User: The target is a bacterial polymerase nucleotidyl transferase domain-containing protein.

Target sequence: MTTISPKVEVSRDEIAAFCQRWQITEFALFGSILRDDFRPDSDVDVLVSFAPEAKWSLWDIIKMKEELKTKFSREVDFVEKECLRNPFRRYEILSTKQVIYAAQ

Starting antibody Fv, numbered sequentially along each chain: VH: QVQLLQSGAELVRPGASVTLSCKASGYTLTRQIMHWVKQTPVRGLDWIGAFDAKYGMVASNQKVKGRAILTADKSSSTAYMELRSLTSEDSAVYYCTRPEDTFTMDVWGTGTTVTVSS VL: DVLMTQTPLSLPVSLGGQASISCRSSQSLLDVEGDNDLEWYLQKPGQSPKLLIYKASNRASGVPDRFSGSGSGTDFTLKISRVETEDLGVYYCFQTRSSTSTFGGGTKLEIK

Predicted structure:
């Protein structure tokens, strides 16, 4: 069993199951979890893409965030790739992310 | 314990705009989401929409589409709803509400009465 | 939009009696986890609404056990046993399954 990062106790298998259930086609880490300034109280930043057929409501997104909060034992900043609008933020996140799960 | 303190009553004319505010006070456990709910005697409660600081305005009902602008100022812990092009059908009490112990609307503001009168 | 139909519109009940309120949705409220995205709220006279039940059957903190929610899919019921004066007000069901959330039309609970 392989964890997704030495900084958290979350397995790749747990993330894969989560992604399959919520029709996530890509799940990536970004932000401080990938750097040396990650603290015990730091939020975990995750970037996701959904399958085109997924029709998730606001409330479904909230459920996903709460599941991830439980898995990571900390707050999770849940960001959808298709909702990134600032081109500088988008470029930085996409160029520094670490992909944990990818479908197909 | 979180309290949501809403701005005072508004009397406005048709076609005008109004901005309602909702300030969280006390200690805060809510991450960034705020809901807005409309109440009239005829229709009861109507969910208007929600704002998440990470996503911006994430949803709104079709009755206010394009006329309701949801925003927030994190430094003051205040959420705002601007409602444009008011008609008499917009006369209502408006609540802000947010999660605290559940994933849903379990903390409610005091309500703001908006009266649209010609 | 998901249509939420509540019955009855007005429900007179004796103190100590039992009340039953129906909520029916135009589409299933089951999510991918098998939970029902259905909530019940009470608005007492002169007060803001208060969450009573979430996920169709889970009581919110501080809600007495004489309130119970049941049902699945499209048909839901709120039952109130041993009705007290503090239970008076308007009850609303609310769905969180669709991208636009909707309330039922409300049920006014009153003492006979």

Model: All the structures and binding outcomes discussed here are computed predictions, not measurements.

User: How does light Thr96→Leu fare?

Model: It ranks higher and becomes the parent. Both side chains at this CDR-L3 position rest against target Trp59, but the larger, nonpolar leucine probably suits the indole ring better. Nearby, light Phe94 loses touch with that tryptophan, while heavy Ile33 and the light Ser98 backbone gain contact with it. Heavy Phe103 also reaches target Lys63.

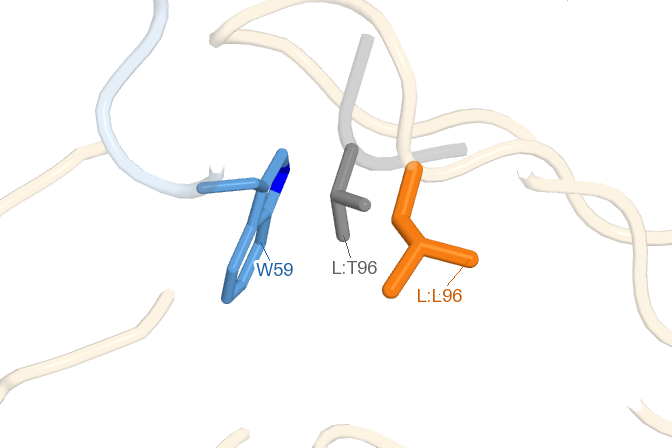
Light Thr96→Leu beside target Trp59, with the old side chain gray, the new one orange and the target blue. Each close-up shows one of several predicted models, with close polar atoms joined by dashes; the text counts only contacts that most of the models share.

User: What about heavy Arg31→Met + light Asp37→Tyr?

Model: Predicted binding is sharply reduced. In the parent, heavy Arg31 lies against target Glu66, and light Asp37 forms a salt bridge with target Lys63. The candidate has no reliable placement, so lost charge pairing is only a plausible cause.

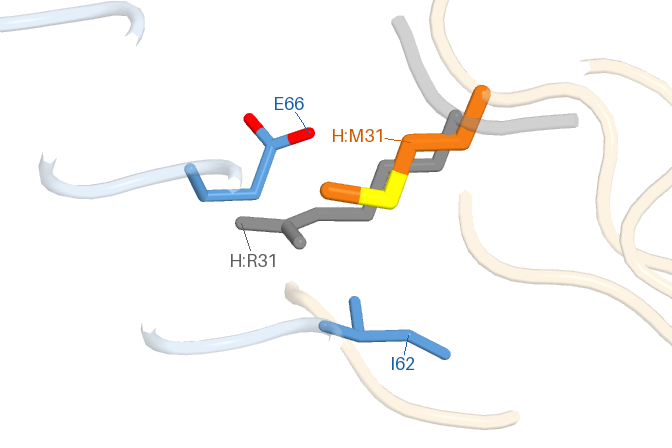
Heavy Arg31→Met, overlaid on the parent's pose, near target Ile62 and Glu66.

User: And light Leu96→Ala + light Ser98→Arg?

Model: This candidate ranks far lower, and its binding geometry is uncertain. Both parent residues engage target Trp59, the leucine by packing and the serine through a backbone hydrogen bond. Alanine may leave a gap and arginine may crowd the loop, but the effects cannot be separated.

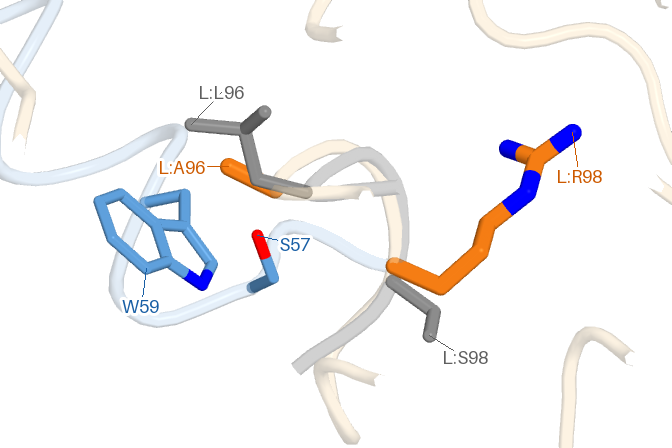
Light Leu96→Ala + light Ser98→Arg with target Ser57 and Trp59.

User: What does light Ser98→Asn do alone?

Model: It reduces predicted binding, and no dependable pose emerges. Asparagine could in principle keep the backbone hydrogen bond to target Trp59, so the loss suggests that serine's small size matters to the loop's fit.

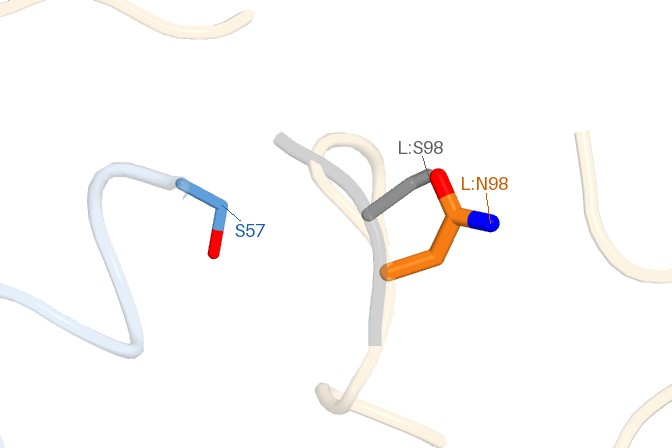
Light Ser98→Asn next to target Ser57.

User: How about light Asp37→Tyr + light Ser98→Met?

Model: The pair ranks far below the parent. It removes a charged partner of target Lys63 and enlarges the residue whose backbone bonds to target Trp59. Either could hurt, though the new contacts cannot be assigned.

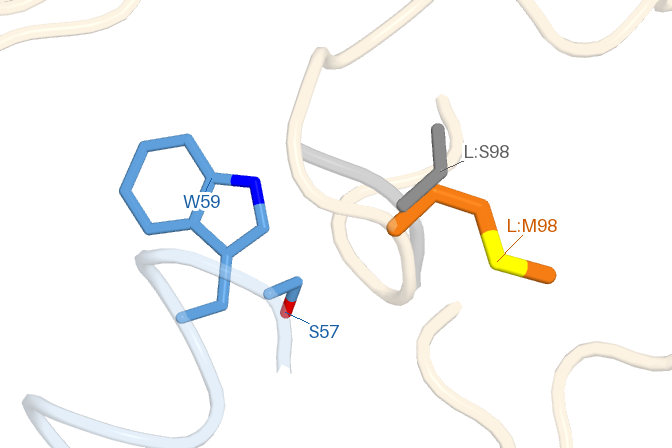
Light Ser98→Met, superimposed on the parent's pose, with target Ser57 and Trp59.

User: What happens with heavy Thr30→Arg + light Asp31→Thr?

Model: Predicted binding is reduced, with no trustworthy structure to inspect. Heavy Thr30 has no stable target contact in the parent, whereas light Asp31 makes a salt bridge to target Lys63. Losing that bridge is the likelier explanation, although the arginine may contribute.

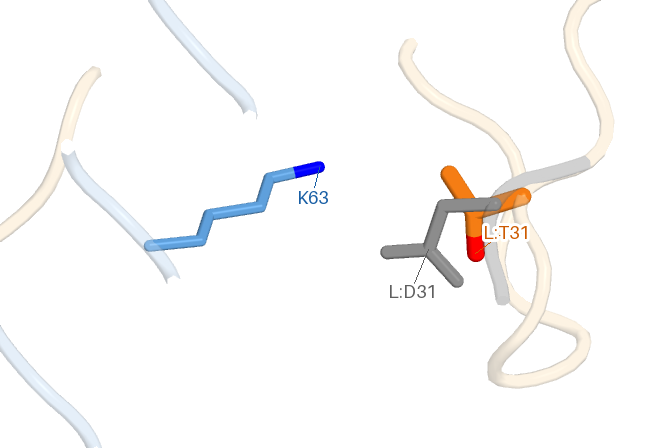
Light Asp31→Thr beside target Lys63.

User: And light Val32→Phe?

Model: Predicted binding is essentially unchanged, so the parent stays. The CDR-L1 valine already touches target Trp22 and Trp56. Phenylalanine keeps those contacts and reaches target Arg21, but the extra bulk brings no evident benefit.

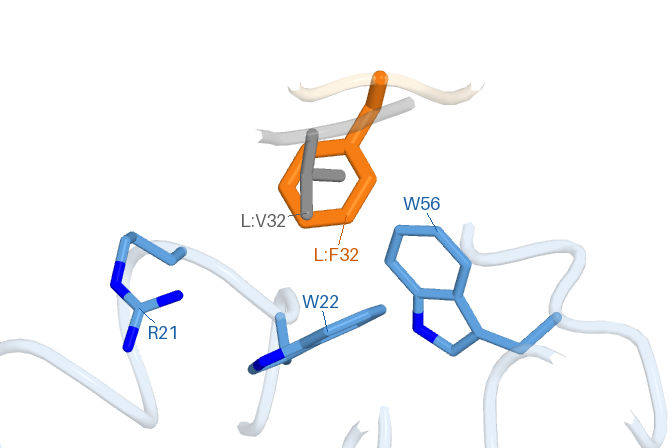
Light Val32→Phe among target Arg21, Trp22 and Trp56.

User: What comes of light Ser99→Ala + light Ser101→Thr?

Model: It ranks much lower and cannot be placed with confidence. In the parent, light Ser99 hydrogen-bonds to the backbone of target Leu58, and light Ser101 to target Trp59. Alanine removes a hydroxyl and threonine adds a methyl group, either of which might disturb this close polar fit.

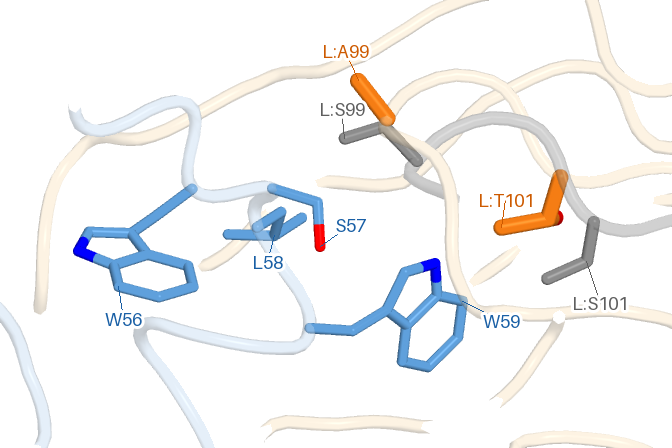
Light Ser99→Ala + light Ser101→Thr alongside target Trp56, Ser57, Leu58 and Trp59.

User: How does heavy Lys54→Asn + light Arg97→Tyr compare?

Model: It ranks lower. The parent pairs heavy Lys54 with target Glu75 and light Arg97 with target Asp60. Neutral replacements cannot form those salt bridges, which may explain the drop, though the candidate's pose is unresolved.

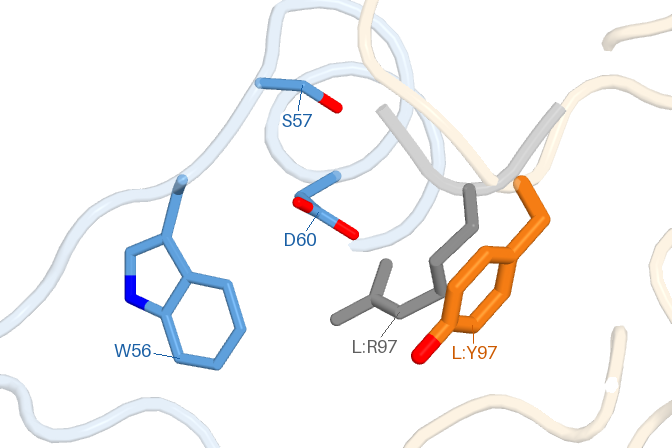
Light Arg97→Tyr near target Trp56, Ser57 and Asp60.

User: What about heavy Thr102→Gly + heavy Phe103→Leu?

Model: Predicted binding is improved, and both CDR-H3 edits carry forward. The phenylalanine contacts target Ile62 and Lys63; leucine keeps these and also meets target Trp59, perhaps because a branched side chain fits better than a flat ring. Heavy position 102 has no lasting contact before or after, but glycine could help the loop adjust, so neither edit gets sole credit.

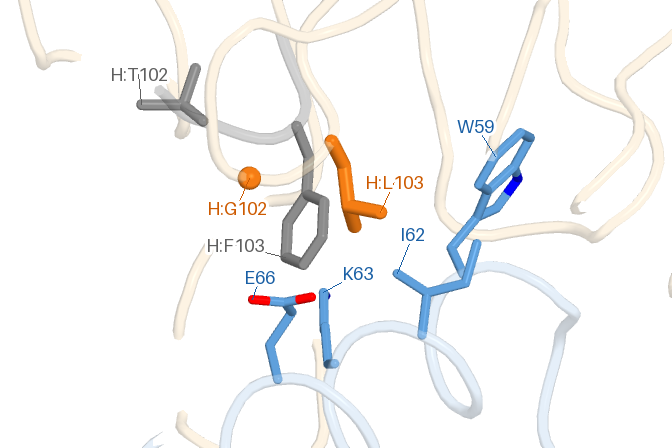
Heavy Thr102→Gly + heavy Phe103→Leu with target Trp59, Ile62, Lys63 and Glu66.

User: And heavy Met57→Gly + light Arg97→Leu?

Model: Predicted binding falls steeply, and the complex has no clear arrangement. Glycine removes the side chain that covers target Leu58 and Ile61, while leucine gives up the salt bridge to target Asp60. Any relief from removing the arginine's positive charge near target Lys63 is apparently outweighed.

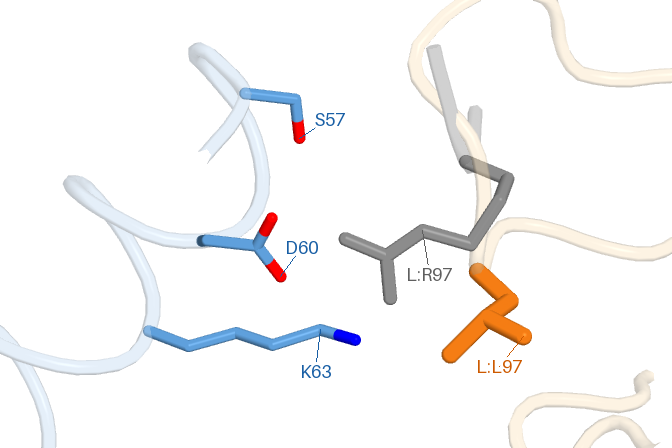
Light Arg97→Leu beside target Ser57, Asp60 and Lys63.

User: What follows from heavy Ile33→Leu + heavy Asp52→His?

Model: The candidate ranks higher and is the new parent. In CDR-H2, the aspartate only grazes target Ile62, whereas histidine settles against it. In CDR-H1, isoleucine touches target Trp59 and Ile62, and leucine keeps just the tryptophan. A ring plausibly suits this nonpolar patch better than a carboxylate, though the edits are only seen together.

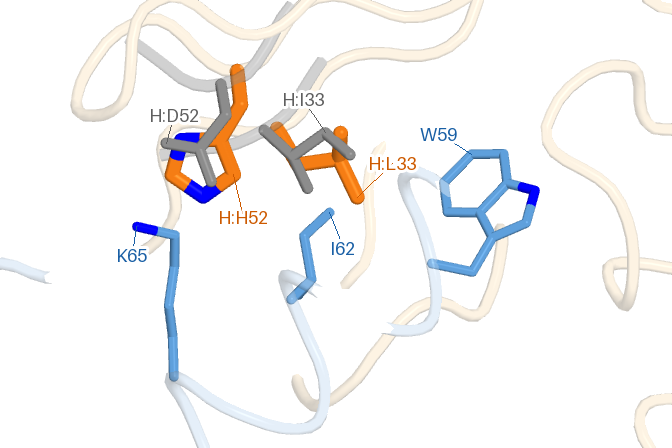
Heavy Ile33→Leu + heavy Asp52→His near target Trp59, Ile62 and Lys65.

User: How does light Glu33→Leu do?

Model: It improves predicted binding and is kept. The glutamate forms a salt bridge with target Arg21 but also sits near the like charge of target Glu67. Leucine instead lies against target Trp22, and heavy Tyr55 gains contact with target Ile62. Nonpolar packing and less repulsion seem to be worth more than this bridge.

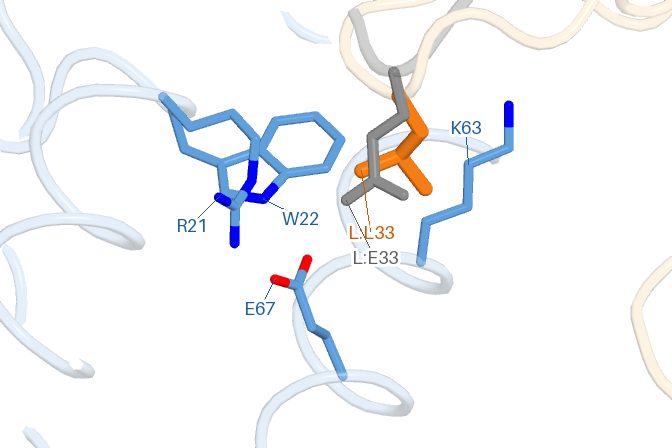
Light Glu33→Leu with target Arg21, Trp22, Lys63 and Glu67.

User: What about heavy Ala53→Leu + light Ser99→Asp?

Model: It ranks about level with the parent and is not adopted. Heavy position 53 makes no consistent target contact with either side chain. Light Asp99 does what the serine does, touching target Ser57 and hydrogen-bonding to the backbone of target Leu58.

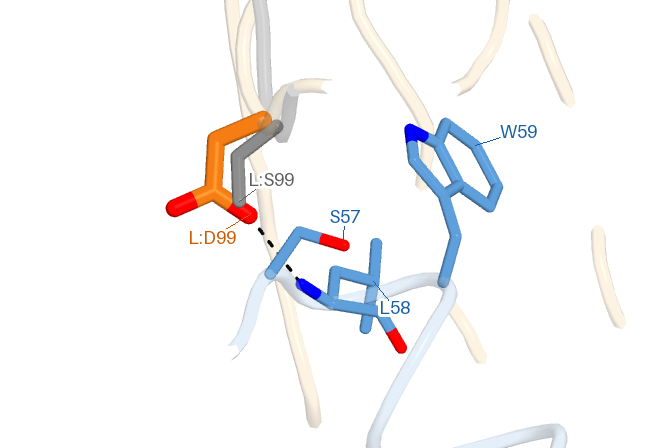
Light Ser99→Asp beside target Ser57, Leu58 and Trp59.

User: And light Ser98→Leu?

Model: This one ranks lower. The backbone bond to target Trp59 survives, but light Arg97 loses its backbone bond to target Ser57, and heavy Tyr55 loses its packing with target Ile62 and its hydrogen bond to target Glu66. Heavy Leu33 picks up target Ile62. The larger side chain may shift how both chains sit.

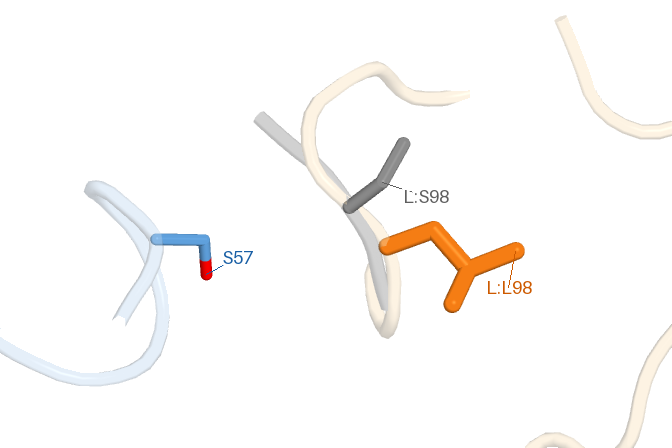
Light Ser98→Leu next to target Ser57.

User: What does heavy Met57→Leu give?

Model: There is no real change in predicted binding, and methionine stays. Leucine retains the contacts with target Leu58 and Ile61 and adds target Ile62, suggesting that either hydrophobic side chain serves this patch.

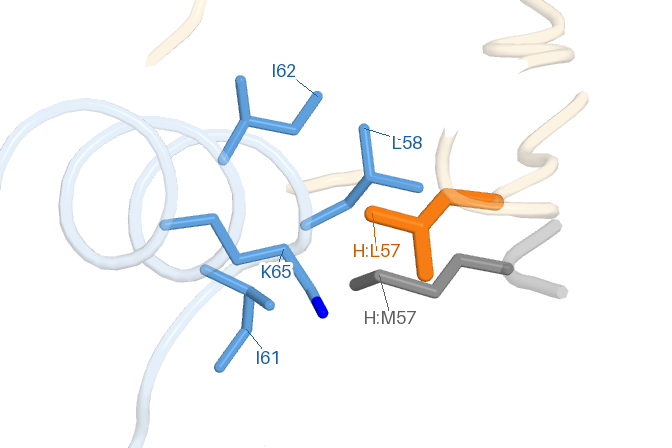
Heavy Met57→Leu among target Leu58, Ile61, Ile62 and Lys65.

User: How about heavy Leu103→Gln + light Asp37→Glu?

Model: Predicted binding is reduced. Glutamine still touches target Trp59 and Ile62 but loses target Lys63, while the longer glutamate keeps the salt bridge to that lysine and now leans on it. Heavy Tyr55 also parts from target Ile62 and Glu66. A polar amide in a nonpolar site may be the cost, though the glutamate could share the blame.

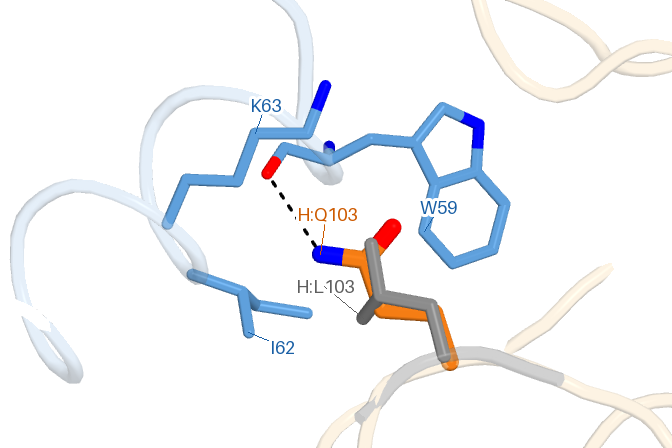
Heavy Leu103→Gln near target Trp59, Ile62 and Lys63.

User: And heavy Val58→Ser + light Ser99→Asp?

Model: The ranking hardly moves, so the parent is retained. Valine and serine alike only brush target Leu58, and the aspartate again preserves the contacts of light Ser99. Heavy Ala59 gains contact with target Leu58, without apparent benefit.

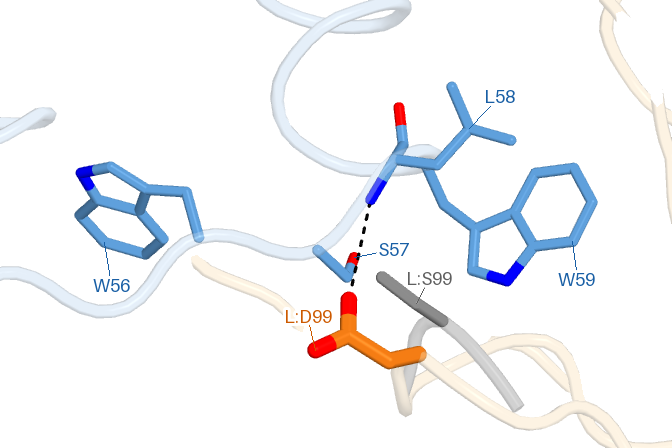
Light Ser99→Asp with target Trp56, Ser57, Leu58 and Trp59.

User: Which design is best overall?

Model: The current parent, which carries light Thr96→Leu + light Glu33→Leu + heavy Ile33→Leu + heavy Asp52→His + heavy Thr102→Gly + heavy Phe103→Leu. It ranks far higher than the start, and its interface is predicted with moderate confidence.

Its sequence: VH: QVQLLQSGAELVRPGASVTLSCKASGYTLTRQLMHWVKQTPVRGLDWIGAFHAKYGMVASNQKVKGRAILTADKSSSTAYMELRSLTSEDSAVYYCTRPEDGLTMDVWGTGTTVTVSS VL: DVLMTQTPLSLPVSLGGQASISCRSSQSLLDVLGDNDLEWYLQKPGQSPKLLIYKASNRASGVPDRFSGSGSGTDFTLKISRVETEDLGVYYCFQLRSSTSTFGGGTKLEIK

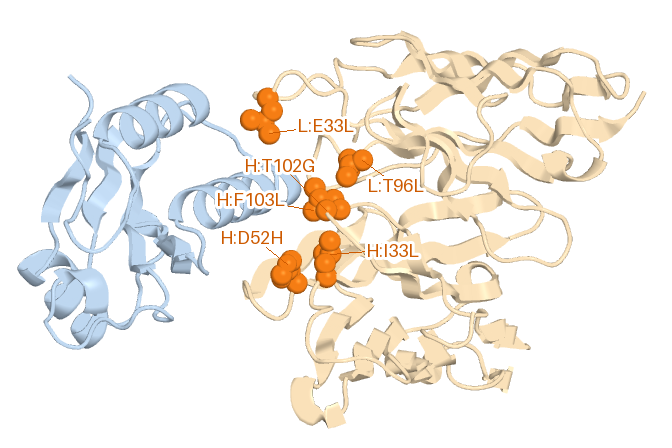
The whole final complex, with the target pale blue, the binder pale orange and side chains that differ from the start as orange spheres.

User: What does this target want from a binder?

Model: The predictions favor a largely nonpolar pocket around target Trp59, lined by light Leu96 and heavy Leu33, His35, Trp47 and Leu103. Beside it, target Leu58, Ile61 and Ile62 suit hydrophobic or ring-bearing partners: heavy His52, heavy Tyr55, and methionine or leucine at heavy 57. Target Trp22 likewise takes nonpolar residues at light 32 and 33, with no gain from enlarging light Val32 to phenylalanine.

They also favor small polar residues in CDR-L3, where light Ser98, Ser99 and Ser101 hydrogen-bond to target Leu58 and Trp59. Aspartate appears tolerated at light 99, but every larger replacement tried at light 98 ranks lower, alone or paired.

The favored charges are light Asp31 and Asp37 facing target Lys63, light Arg97 facing target Asp60, and heavy Lys54 facing target Glu75, although that evidence comes entirely from paired edits. The predictions argue against stripping those charges, placing an acid at light 33 near target Glu67 and, more tentatively, making the core hydrophobic side chains very small or polar.